# An antibody Fv against a COX assembly protein homolog

The starting design is an antibody Fv set against a largely helical surface of COX assembly mitochondrial protein homolog isoform X2, from Oscarella lobularis. Every structure and binding outcome here is computed, and none is measured.

Target: MSVVLPDGKLRRVEEDVLIPKIMREEAMKRCDKHVQAFIECCKGRTVTMAFKCRKENKDMKNCLVTNFQDPALFEECKKRYLNDREAFQEKHRNQNS

Starting design: VH: EVQLVQSGPEVKKPGASIKVSCRASGYTSTKDYITWVRQAPGQGLEWMGWILLSDGMSNSAQKFQGRVTMTTDTSTSTAYMEVRSLRSDDTAVYYCARGDPDTGNRLSFAYWGQGTLVTVSS VL: DIVMTQSPLSLPVTLGQPASISCRSSRGLLSYMGVIFLNWFQQRPGQSPRRLIHNMSNRDSGVPDRFSGSGSRTDFTLKISRVEAEDVGVYYCMQSRPSSSTFGQGTKVEIK

Modelled complex:
């Protein structure tokens, strides 16, 4: 069911799925130091390396979760999403004319 | 140690405005939020919104949009929250809160100000 | 917006016995990334609130292990395994989706 909302409001799929996907991309960027530390720790597949990487995995996960909950990141990603949505709508209007 | 010190209590008449301050000390970060919560006498907590100290980006609950303005002074690490067109049902203790910067949880509500009682009476 | 409904609103308890507080949200709080946007707060008489639990089940630092949180997408529970005198106060659930936050009405816990 499609719900038409006032300008600047979000549909549920936009809030629950589309914007969170953008947030995941940005969180990965913000957490790059932790992501790279986990990847570097996991180079070479040994039992000792796997055991020693649980801290790096936890640190990476905590960073990602913290950023995914971040209201300012949501507003940044929402702004980007809405700008892209307007550009897409404008392109389709011009194509139909 | 992180401390949040709020401005003192105020008595206002209906129709007036109030600006509550919340000064953060002990730690500053470009990602620090101040969250505003109020509590009417004998009532529960009500989330009002947040402001990012670094640049003043803010958002407020829909109930308060149009009546509430949040601002910041980054040089003093102070957040402000103004409520315009006060009504008697705006009588409440207004709290500011911020996350624990050591844990990276920016919205943990780990540190709370002492509260500012605003009384609106005719 | 998202409504948080607590029950009971008043909970008389016996020292040393378990206690349980329920919270229900009008929308699911499980995110696309598996994060659960549910928190619990305690407010002792005359004090500012204190967070006990974040992300449904994670105890904040310094919170006694007699407090635990659990739940599903919309139904959440705070449990106190053995109530102590210092546990008197009002308990609030709060949804913390990045777009907005909402508190429940509160549950007043008293020693009977």
């Amino acid at each position: 069911m499609s719900v038409v909302l006032p300008d600047g409001k979000l549909r549920r799929v936009e809030e629950d799925v589309l914007i969170p996907k953008i947030m995941r991309e940005e969180a990965m960027k913000r957490c790059d130091k932790h992501v790279q530390a986990f990847i570097e720790c996991c180079k070479g597949r040994t039992v000792t390396m796997a055991f020693k990487c649980r801290k790096e995995n936890k640190d990476m996960k905590n960073c990602l979760v913290t950023n995914f909950q971040d209201p300012a990141l949501f507003e940044e990603c929402k702004k980007r999403y809405l700008n892209d949505r307007e550009a897409f709508q404008e392109k389709h209007r011009n194509q139909n004319s | 140690e992180v401390q949040l010190v709020q401005s003192g209590p105020e008595v206002k008449k209906p129709g007036a405005s109030i600006k509550v301050s919340c000064r953060a000390s002990g730690y500053t970060s470009t990602k620090d939020y101040i969250t505003w919560v109020r509590q009417a006498p004998g009532q529960g907590l009500e989330w009002m919104g947040w402001i990012l100290l670094s640049d003043g980006m803010s958002n407020s609950a829909q109930k308060f949009q149009g009546r509430v303005t949040m601002t910041t002074d980054t040089s003093t690490s102070t957040a402000y929250m103004e409520v315009r067109s006060l009504r008697s049902d705006d009588t409440a203790v207004y709290y500011c809160a911020r996350g624990d910067p050591d844990t990276g949880n920016r919205l943990s509500f780990a540190y709370w100000g002492q509260g500012t009682l605003v009384t609106v009476s005719s | 917006d998202i409504v948080m409904t607590q029950s009971p609103l008043s909970l008389p308890v016996t020292l040393g016995q378990p206690a349980s507080i329920s919270c229900r949200s009008s929308r699911g709080l499980l995110s696309y990334m598996g994060v659960i946007f549910l928190n619990w707060f305690q407010q002792r008489p005359g004090q500012s609130p204190r967070r006990l639990i974040h992300n449904m089940s994670n105890r904040d630092s310094g919170v006694p292990d007699r407090f635990s949180g659990s739940g599903s997408r919309t139904d959440f529970t705070l449990k106190i395994s053995r109530v102590e005198a210092e546990d008197v106060g009002v308990y609030y659930c709060m949804q913390s989706r990045p777009s907005s936050s909402t508190f429940g009405q509160g549950t007043k816990v008293e020693i009977k």

Numbering runs sequentially along each chain. Binder residues are marked heavy-chain or light-chain, and unmarked residues belong to the target.

The heavy chain gathers around Pro71 and Ala72, with heavy-chain Tyr33 hydrogen-bonding to Asp70 and the Ala72 backbone. The first light-chain loop lies across Pro20, Lys21, Arg24 and Phe68, while light-chain Arg27 and Arg97 form salt bridges with Glu15 and Asp16. This design is the first lead.

## 1. Light-chain 37 and 98

With tryptophan in place of light-chain Phe37 and glutamate in place of light-chain Pro98, predicted affinity falls sharply. Both original residues rest against Gln69, and also meet Phe68 and Phe74 respectively. The candidate cannot be placed reliably, so crowding or a buried charge is only a possible cause.

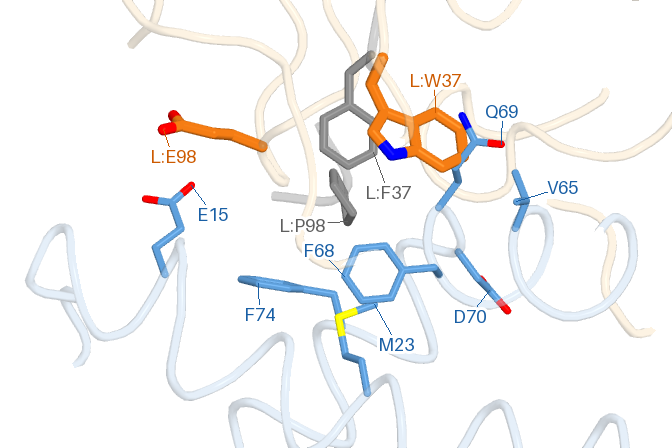
Light-chain Trp37 and Glu98, overlaid on the earlier pose near Phe68, Gln69 and Phe74, with old side chains gray, new ones orange and target residues blue. Each close-up shows one of several predicted models, with close polar atoms joined by dashes; the text goes by what most predictions agree on, which may be fewer bonds.

## 2. Heavy-chain 33 and 104

With asparagine in place of heavy-chain Tyr33 and valine in place of heavy-chain Gly104, binding would probably be compromised. The short asparagine only grazes Pro71, giving up the tyrosine's packing and hydrogen bonds. The valine, like the glycine, merely brushes Thr66, making the lost tyrosine the likelier cause.

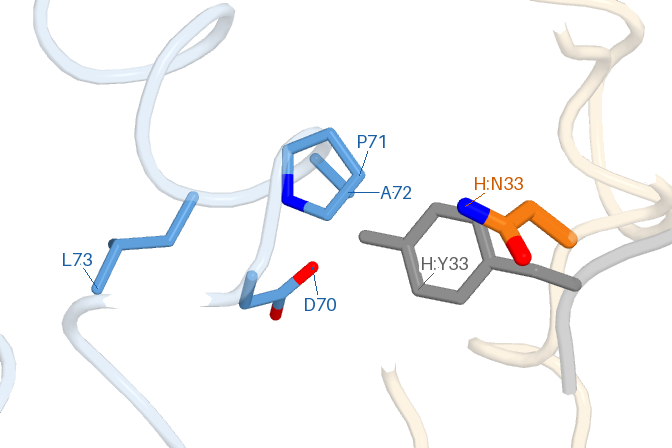
Heavy-chain Asn33 in place of tyrosine, with Asp70, Pro71 and Ala72.

## 3. Heavy-chain 31, light-chain 27 and 98

If glutamate is introduced in place of heavy-chain Lys31, tryptophan in place of light-chain Arg27 and glutamine in place of light-chain Pro98, binding is expected to weaken greatly. No dependable pose emerges. Removing the lysine's like charge near Arg30 might seem helpful, but the arginine's salt bridges and the proline's packing are sacrificed with it.

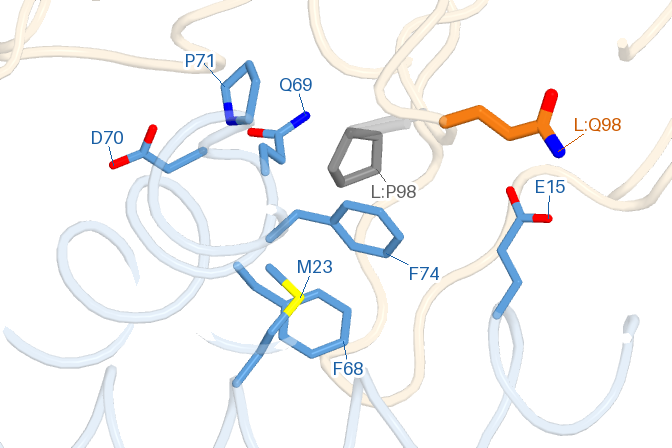
Light-chain Gln98, overlaid on the earlier pose near Gln69 and Phe74.

## 4. Heavy-chain 50, light-chain 55

The candidate with phenylalanine in place of heavy-chain Trp50 and glycine in place of light-chain Asn55 shows no predicted gain or loss. The smaller ring keeps Pro71 but releases Ala72 and Glu75, and the asparagine's hydrogen bond to Gln69 disappears. These contacts seem dispensable. The starting design remains the current lead.

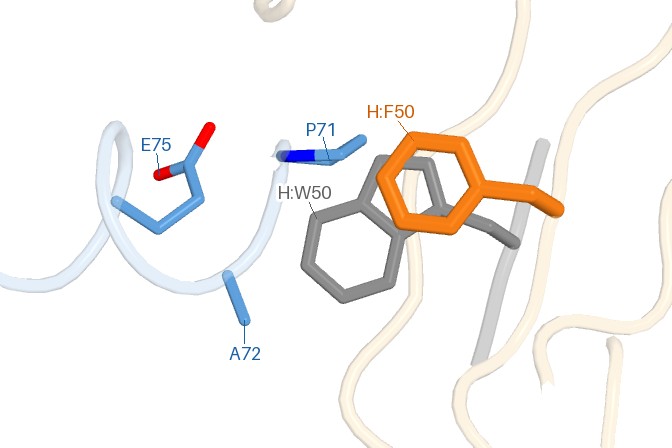
Heavy-chain Phe50 in place of tryptophan, with Pro71, Ala72 and Glu75.

## 5. Heavy-chain 105, light-chain 32 and 35

Isoleucine in place of heavy-chain Asn105, aspartate in place of light-chain Tyr32 and tyrosine in place of light-chain Val35 are predicted to be about equivalent to the current lead. The aspartate gives up Pro20 and Lys21, the new tyrosine keeps Val65 but not Gln69, and the isoleucine skims Gln69. The contacts do not explain why these losses cost so little. Nothing is carried forward.

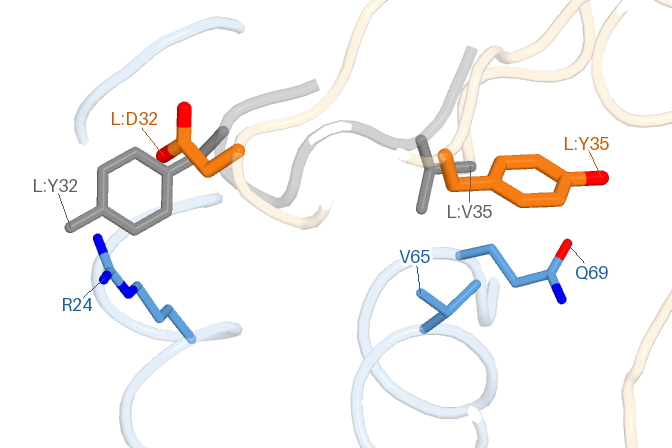
Light-chain Asp32 and Tyr35 near Arg24, Val65 and Gln69, with the old binder overlaid on the new pose.

## 6. Heavy-chain 106, light-chain 99

With tyrosine in place of heavy-chain Arg106 and isoleucine in place of light-chain Ser99, the model plausibly binds better. Where the arginine only brushed Asp70, the ring lies along Thr66, Gln69, Asp70 and Pro71. The isoleucine trades a hydrogen bond to Glu15 for packing against it and keeps Phe74. The heavy-chain Gly104 backbone also gains a hydrogen bond to Gln69. Closer packing probably helps, and both mutations enter the current lead.

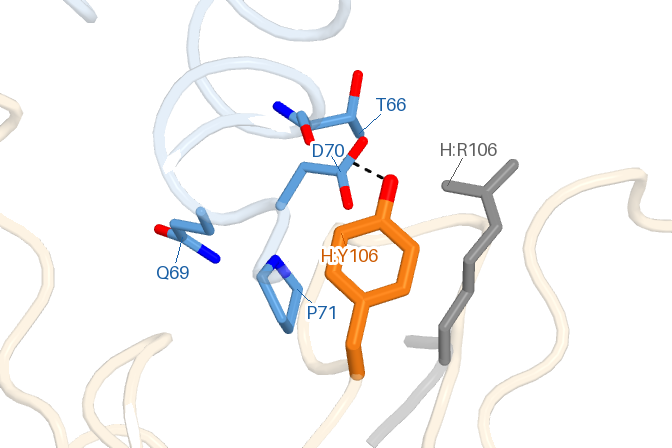
Heavy-chain Tyr106 near Thr66, Gln69, Asp70 and Pro71, with the old binder overlaid on the new pose.

## 7. Heavy-chain 106, light-chain 27 and 37

With phenylalanine in place of heavy-chain Tyr106, tyrosine in place of light-chain Arg27 and glutamate in place of light-chain Phe37, predicted affinity drops steeply. The phenylalanine and glutamate both lose their hold on Gln69, as does the heavy-chain Gly104 backbone. The new tyrosine hydrogen-bonds to Asp16 but cannot form salt bridges. Either site could be responsible.

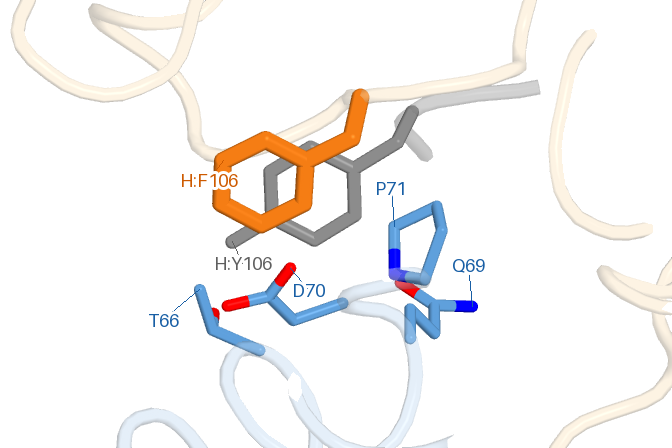
Heavy-chain Phe106 in place of tyrosine, with Thr66, Gln69, Asp70 and Pro71.

## 8. Heavy-chain 102 and 106, light-chain 32

With tyrosine in place of heavy-chain Asp102, threonine in place of heavy-chain Tyr106 and valine in place of light-chain Tyr32, binding would probably suffer. Neither new heavy-chain residue keeps steady contact, so the packing from Thr66 to Pro71 is lost. The valine retains Phe68 but not Arg24. Both smaller side chains seem to lack reach.

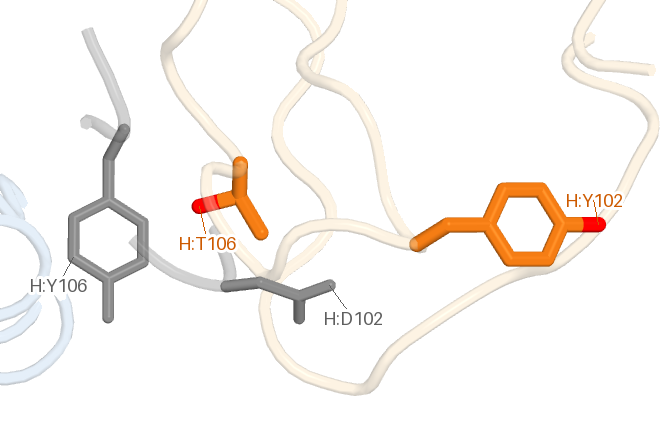
Heavy-chain Thr106 and Tyr102, with the old binder overlaid on the new pose and no target residue close enough to draw.

## 9. Heavy-chain 107, light-chain 27

If tyrosine is introduced in place of heavy-chain Leu107 and isoleucine in place of light-chain Arg27, binding is expected to weaken severely. The tyrosine meets Pro71 as the leucine does, but the isoleucine makes no lasting contact, abandoning Glu15 and Asp16. The lead's salt bridge from heavy-chain Lys31 to Asp70 also goes. Lost charge pairing is a likely contributor.

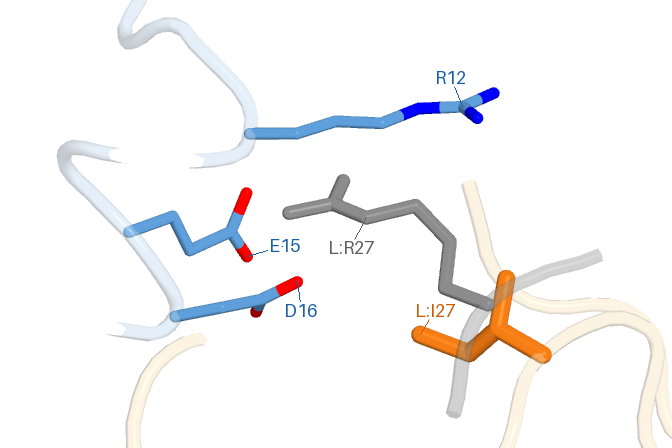
Light-chain Ile27 in place of arginine, with Arg12, Glu15 and Asp16.

## 10. Light-chain 32 and 33

The candidate with phenylalanine in place of light-chain Tyr32 and tryptophan in place of light-chain Met33 is predicted to bind better. The phenylalanine adds Pro20 and Lys21 to Arg24 and Phe68. The tryptophan gives up Val65 but spans Arg24, Ala27, Met28, Leu64 and Phe68. Broad rings appear to suit this patch of nonpolar groups and long side-chain stems. Both join the current lead.

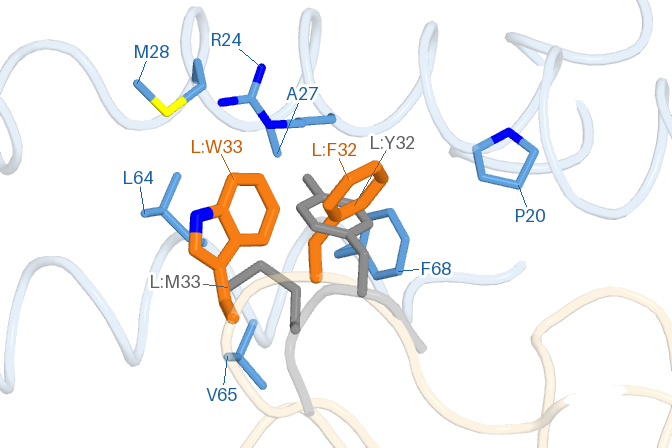
Light-chain Phe32 and Trp33, with Pro20, Arg24, Met28, Leu64 and Phe68.

## 11. Heavy-chain 102, light-chain 32 and 99

Asparagine in place of heavy-chain Asp102, leucine in place of light-chain Phe32 and threonine in place of light-chain Ile99 give weaker predicted binding than the current lead. The leucine no longer reaches Pro20 or Lys21. The threonine keeps its packing and adds a hydrogen bond to Glu15, while heavy-chain 102 stays out of contact. The lost ring is the most visible explanation.

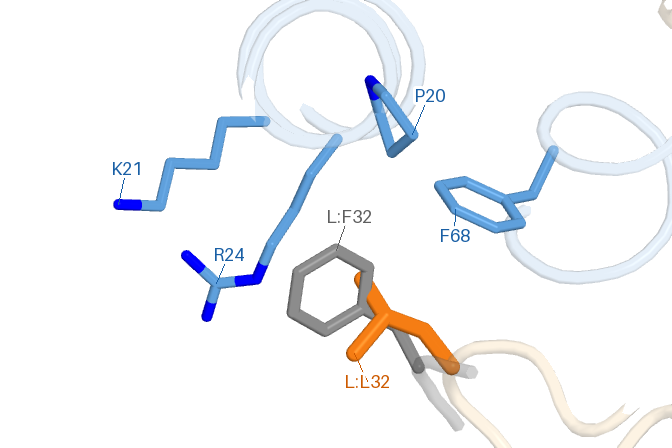
Light-chain Leu32 in place of phenylalanine, with Pro20, Lys21, Arg24 and Phe68.

## 12. Heavy-chain 102 and 105, light-chain 31

With serines in place of heavy-chain Asp102 and Asn105, and phenylalanine in place of light-chain Ser31, the model plausibly binds better. The ring keeps Phe68 and extends to Pro20, while the serines make as little contact as their predecessors. Added nonpolar packing is the likely gain, though it is not tested alone. All three pass into the current lead.

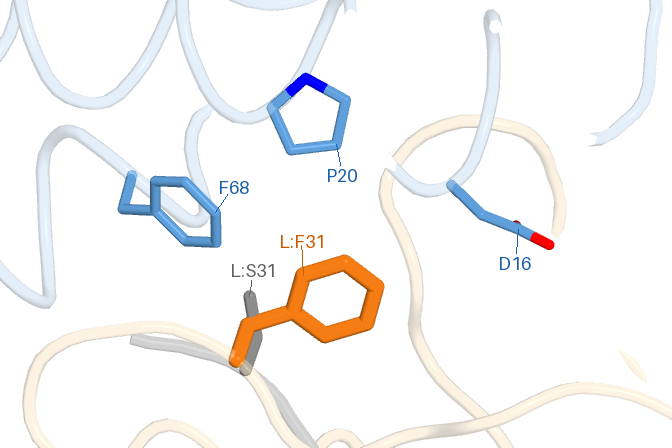
Light-chain Phe31 in place of serine, with Asp16, Pro20 and Phe68.

## 13. Heavy-chain 57, light-chain 31

With tryptophan in place of heavy-chain Met57 and asparagine in place of light-chain Phe31, predicted affinity falls a long way. The tryptophan adds Pro71 and Glu75 to Ala72, but the asparagine loses Pro20, and light-chain Trp33 slips from Arg24 and Ala27. Broader heavy-chain contact apparently does not offset a loosened light-chain loop.

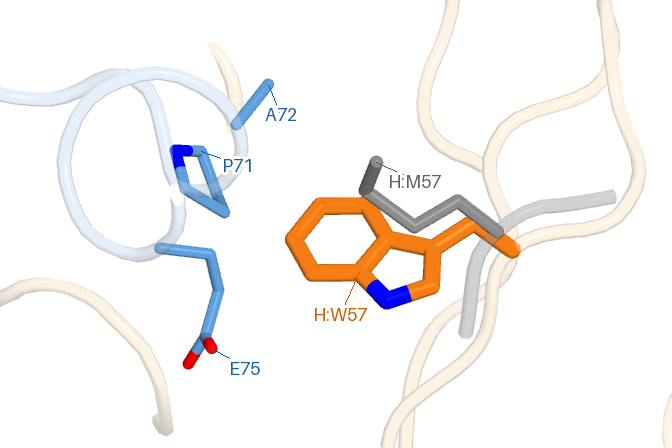
Heavy-chain Trp57 in place of methionine, with Pro71, Ala72 and Glu75.

## 14. Heavy-chain 33 and 104, light-chain 31

With valine in place of heavy-chain Tyr33, phenylalanine in place of heavy-chain Gly104 and tryptophan in place of light-chain Phe31, binding would probably be badly compromised. The candidate has no reliable pose. Valine cannot supply the tyrosine's hydrogen bonds, and the larger rings may crowd Gln69 or Pro20, but the causes cannot be separated.

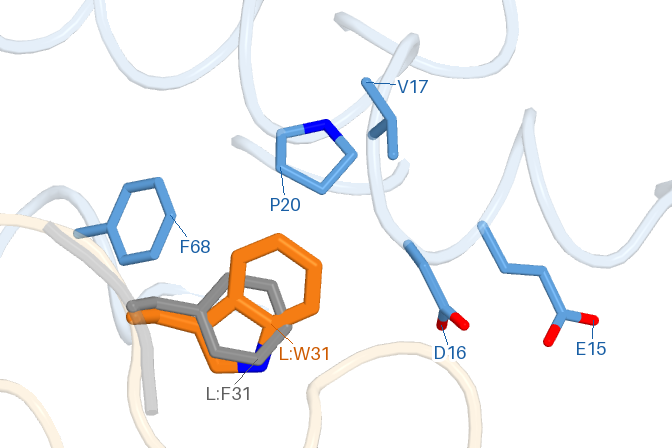
Light-chain Trp31 in place of phenylalanine, with Asp16, Pro20 and Phe68.

## 15. Light-chain 31 and 32

If tyrosine is introduced in place of light-chain Phe31 and glycine in place of light-chain Phe32, binding is expected to weaken. The tyrosine preserves contact with Pro20 and Phe68. The glycine surrenders all of the ring's packing, and light-chain Trp33 loses Met28, which points to the missing side chain.

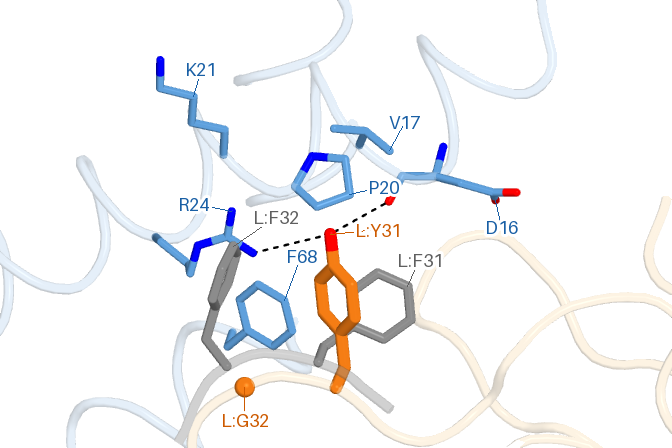
Light-chain Tyr31 and Gly32, with Pro20, Lys21, Arg24 and Phe68.

## 16. Light-chain 31, 33 and 99

The candidate with serines in place of light-chain Phe31 and Ile99, and leucine in place of light-chain Trp33, is predicted to bind worse. The leucine reaches only Leu64 and Val65, and light-chain Ser31 and Phe32 both let go of Pro20. Light-chain Ser99 restores a hydrogen bond to Glu15, seemingly too little to repay the lost packing.

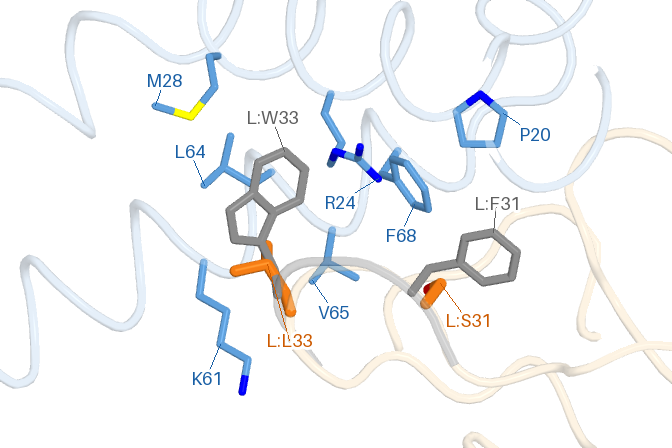
Light-chain Leu33 and Ser31, with Pro20, Arg24, Leu64, Val65 and Phe68.

## What the target wants

Candidate 12 is the best design, with a confidently modelled interface and far better predicted binding than the start. It carries heavy-chain Ser102, Ser105 and Tyr106, and light-chain Phe31, Phe32, Trp33 and Ile99.

Final design: VH: EVQLVQSGPEVKKPGASIKVSCRASGYTSTKDYITWVRQAPGQGLEWMGWILLSDGMSNSAQKFQGRVTMTTDTSTSTAYMEVRSLRSDDTAVYYCARGDPSTGSYLSFAYWGQGTLVTVSS VL: DIVMTQSPLSLPVTLGQPASISCRSSRGLLFFWGVIFLNWFQQRPGQSPRRLIHNMSNRDSGVPDRFSGSGSRTDFTLKISRVEAEDVGVYYCMQSRPISSTFGQGTKVEIK

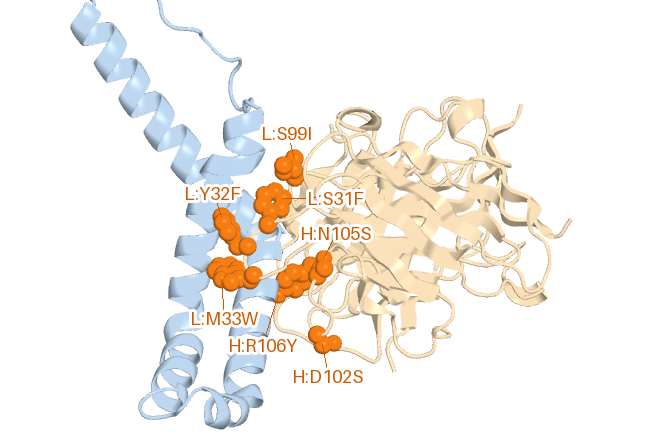
The final complex, with the target pale blue, the binder pale orange and side chains that differ from the start as orange spheres.

Because every candidate combines mutations, individual preferences remain inferences. The predictions favor aromatic side chains at light-chain 31 to 33, covering the surface around Pro20, Arg24, Met28, Leu64 and Phe68. They favor tyrosines at heavy-chain 33 and 106 around Asp70 and Pro71, isoleucine at light-chain 99 against Glu15 and Phe74, and arginine at light-chain 27 facing Glu15 and Asp16. Light-chain Arg97 also pairs with Asp16, but is never varied.

They weigh against removing the charge at light-chain 27, shrinking the rings of the finished interface, or trading packing for a hydrogen bond to Glu15. Replacements of heavy-chain Gly104 and of light-chain Phe37 and Pro98 appear only in poorer candidates, so these residues are best left alone. Heavy-chain 50 and light-chain 55 appear more forgiving.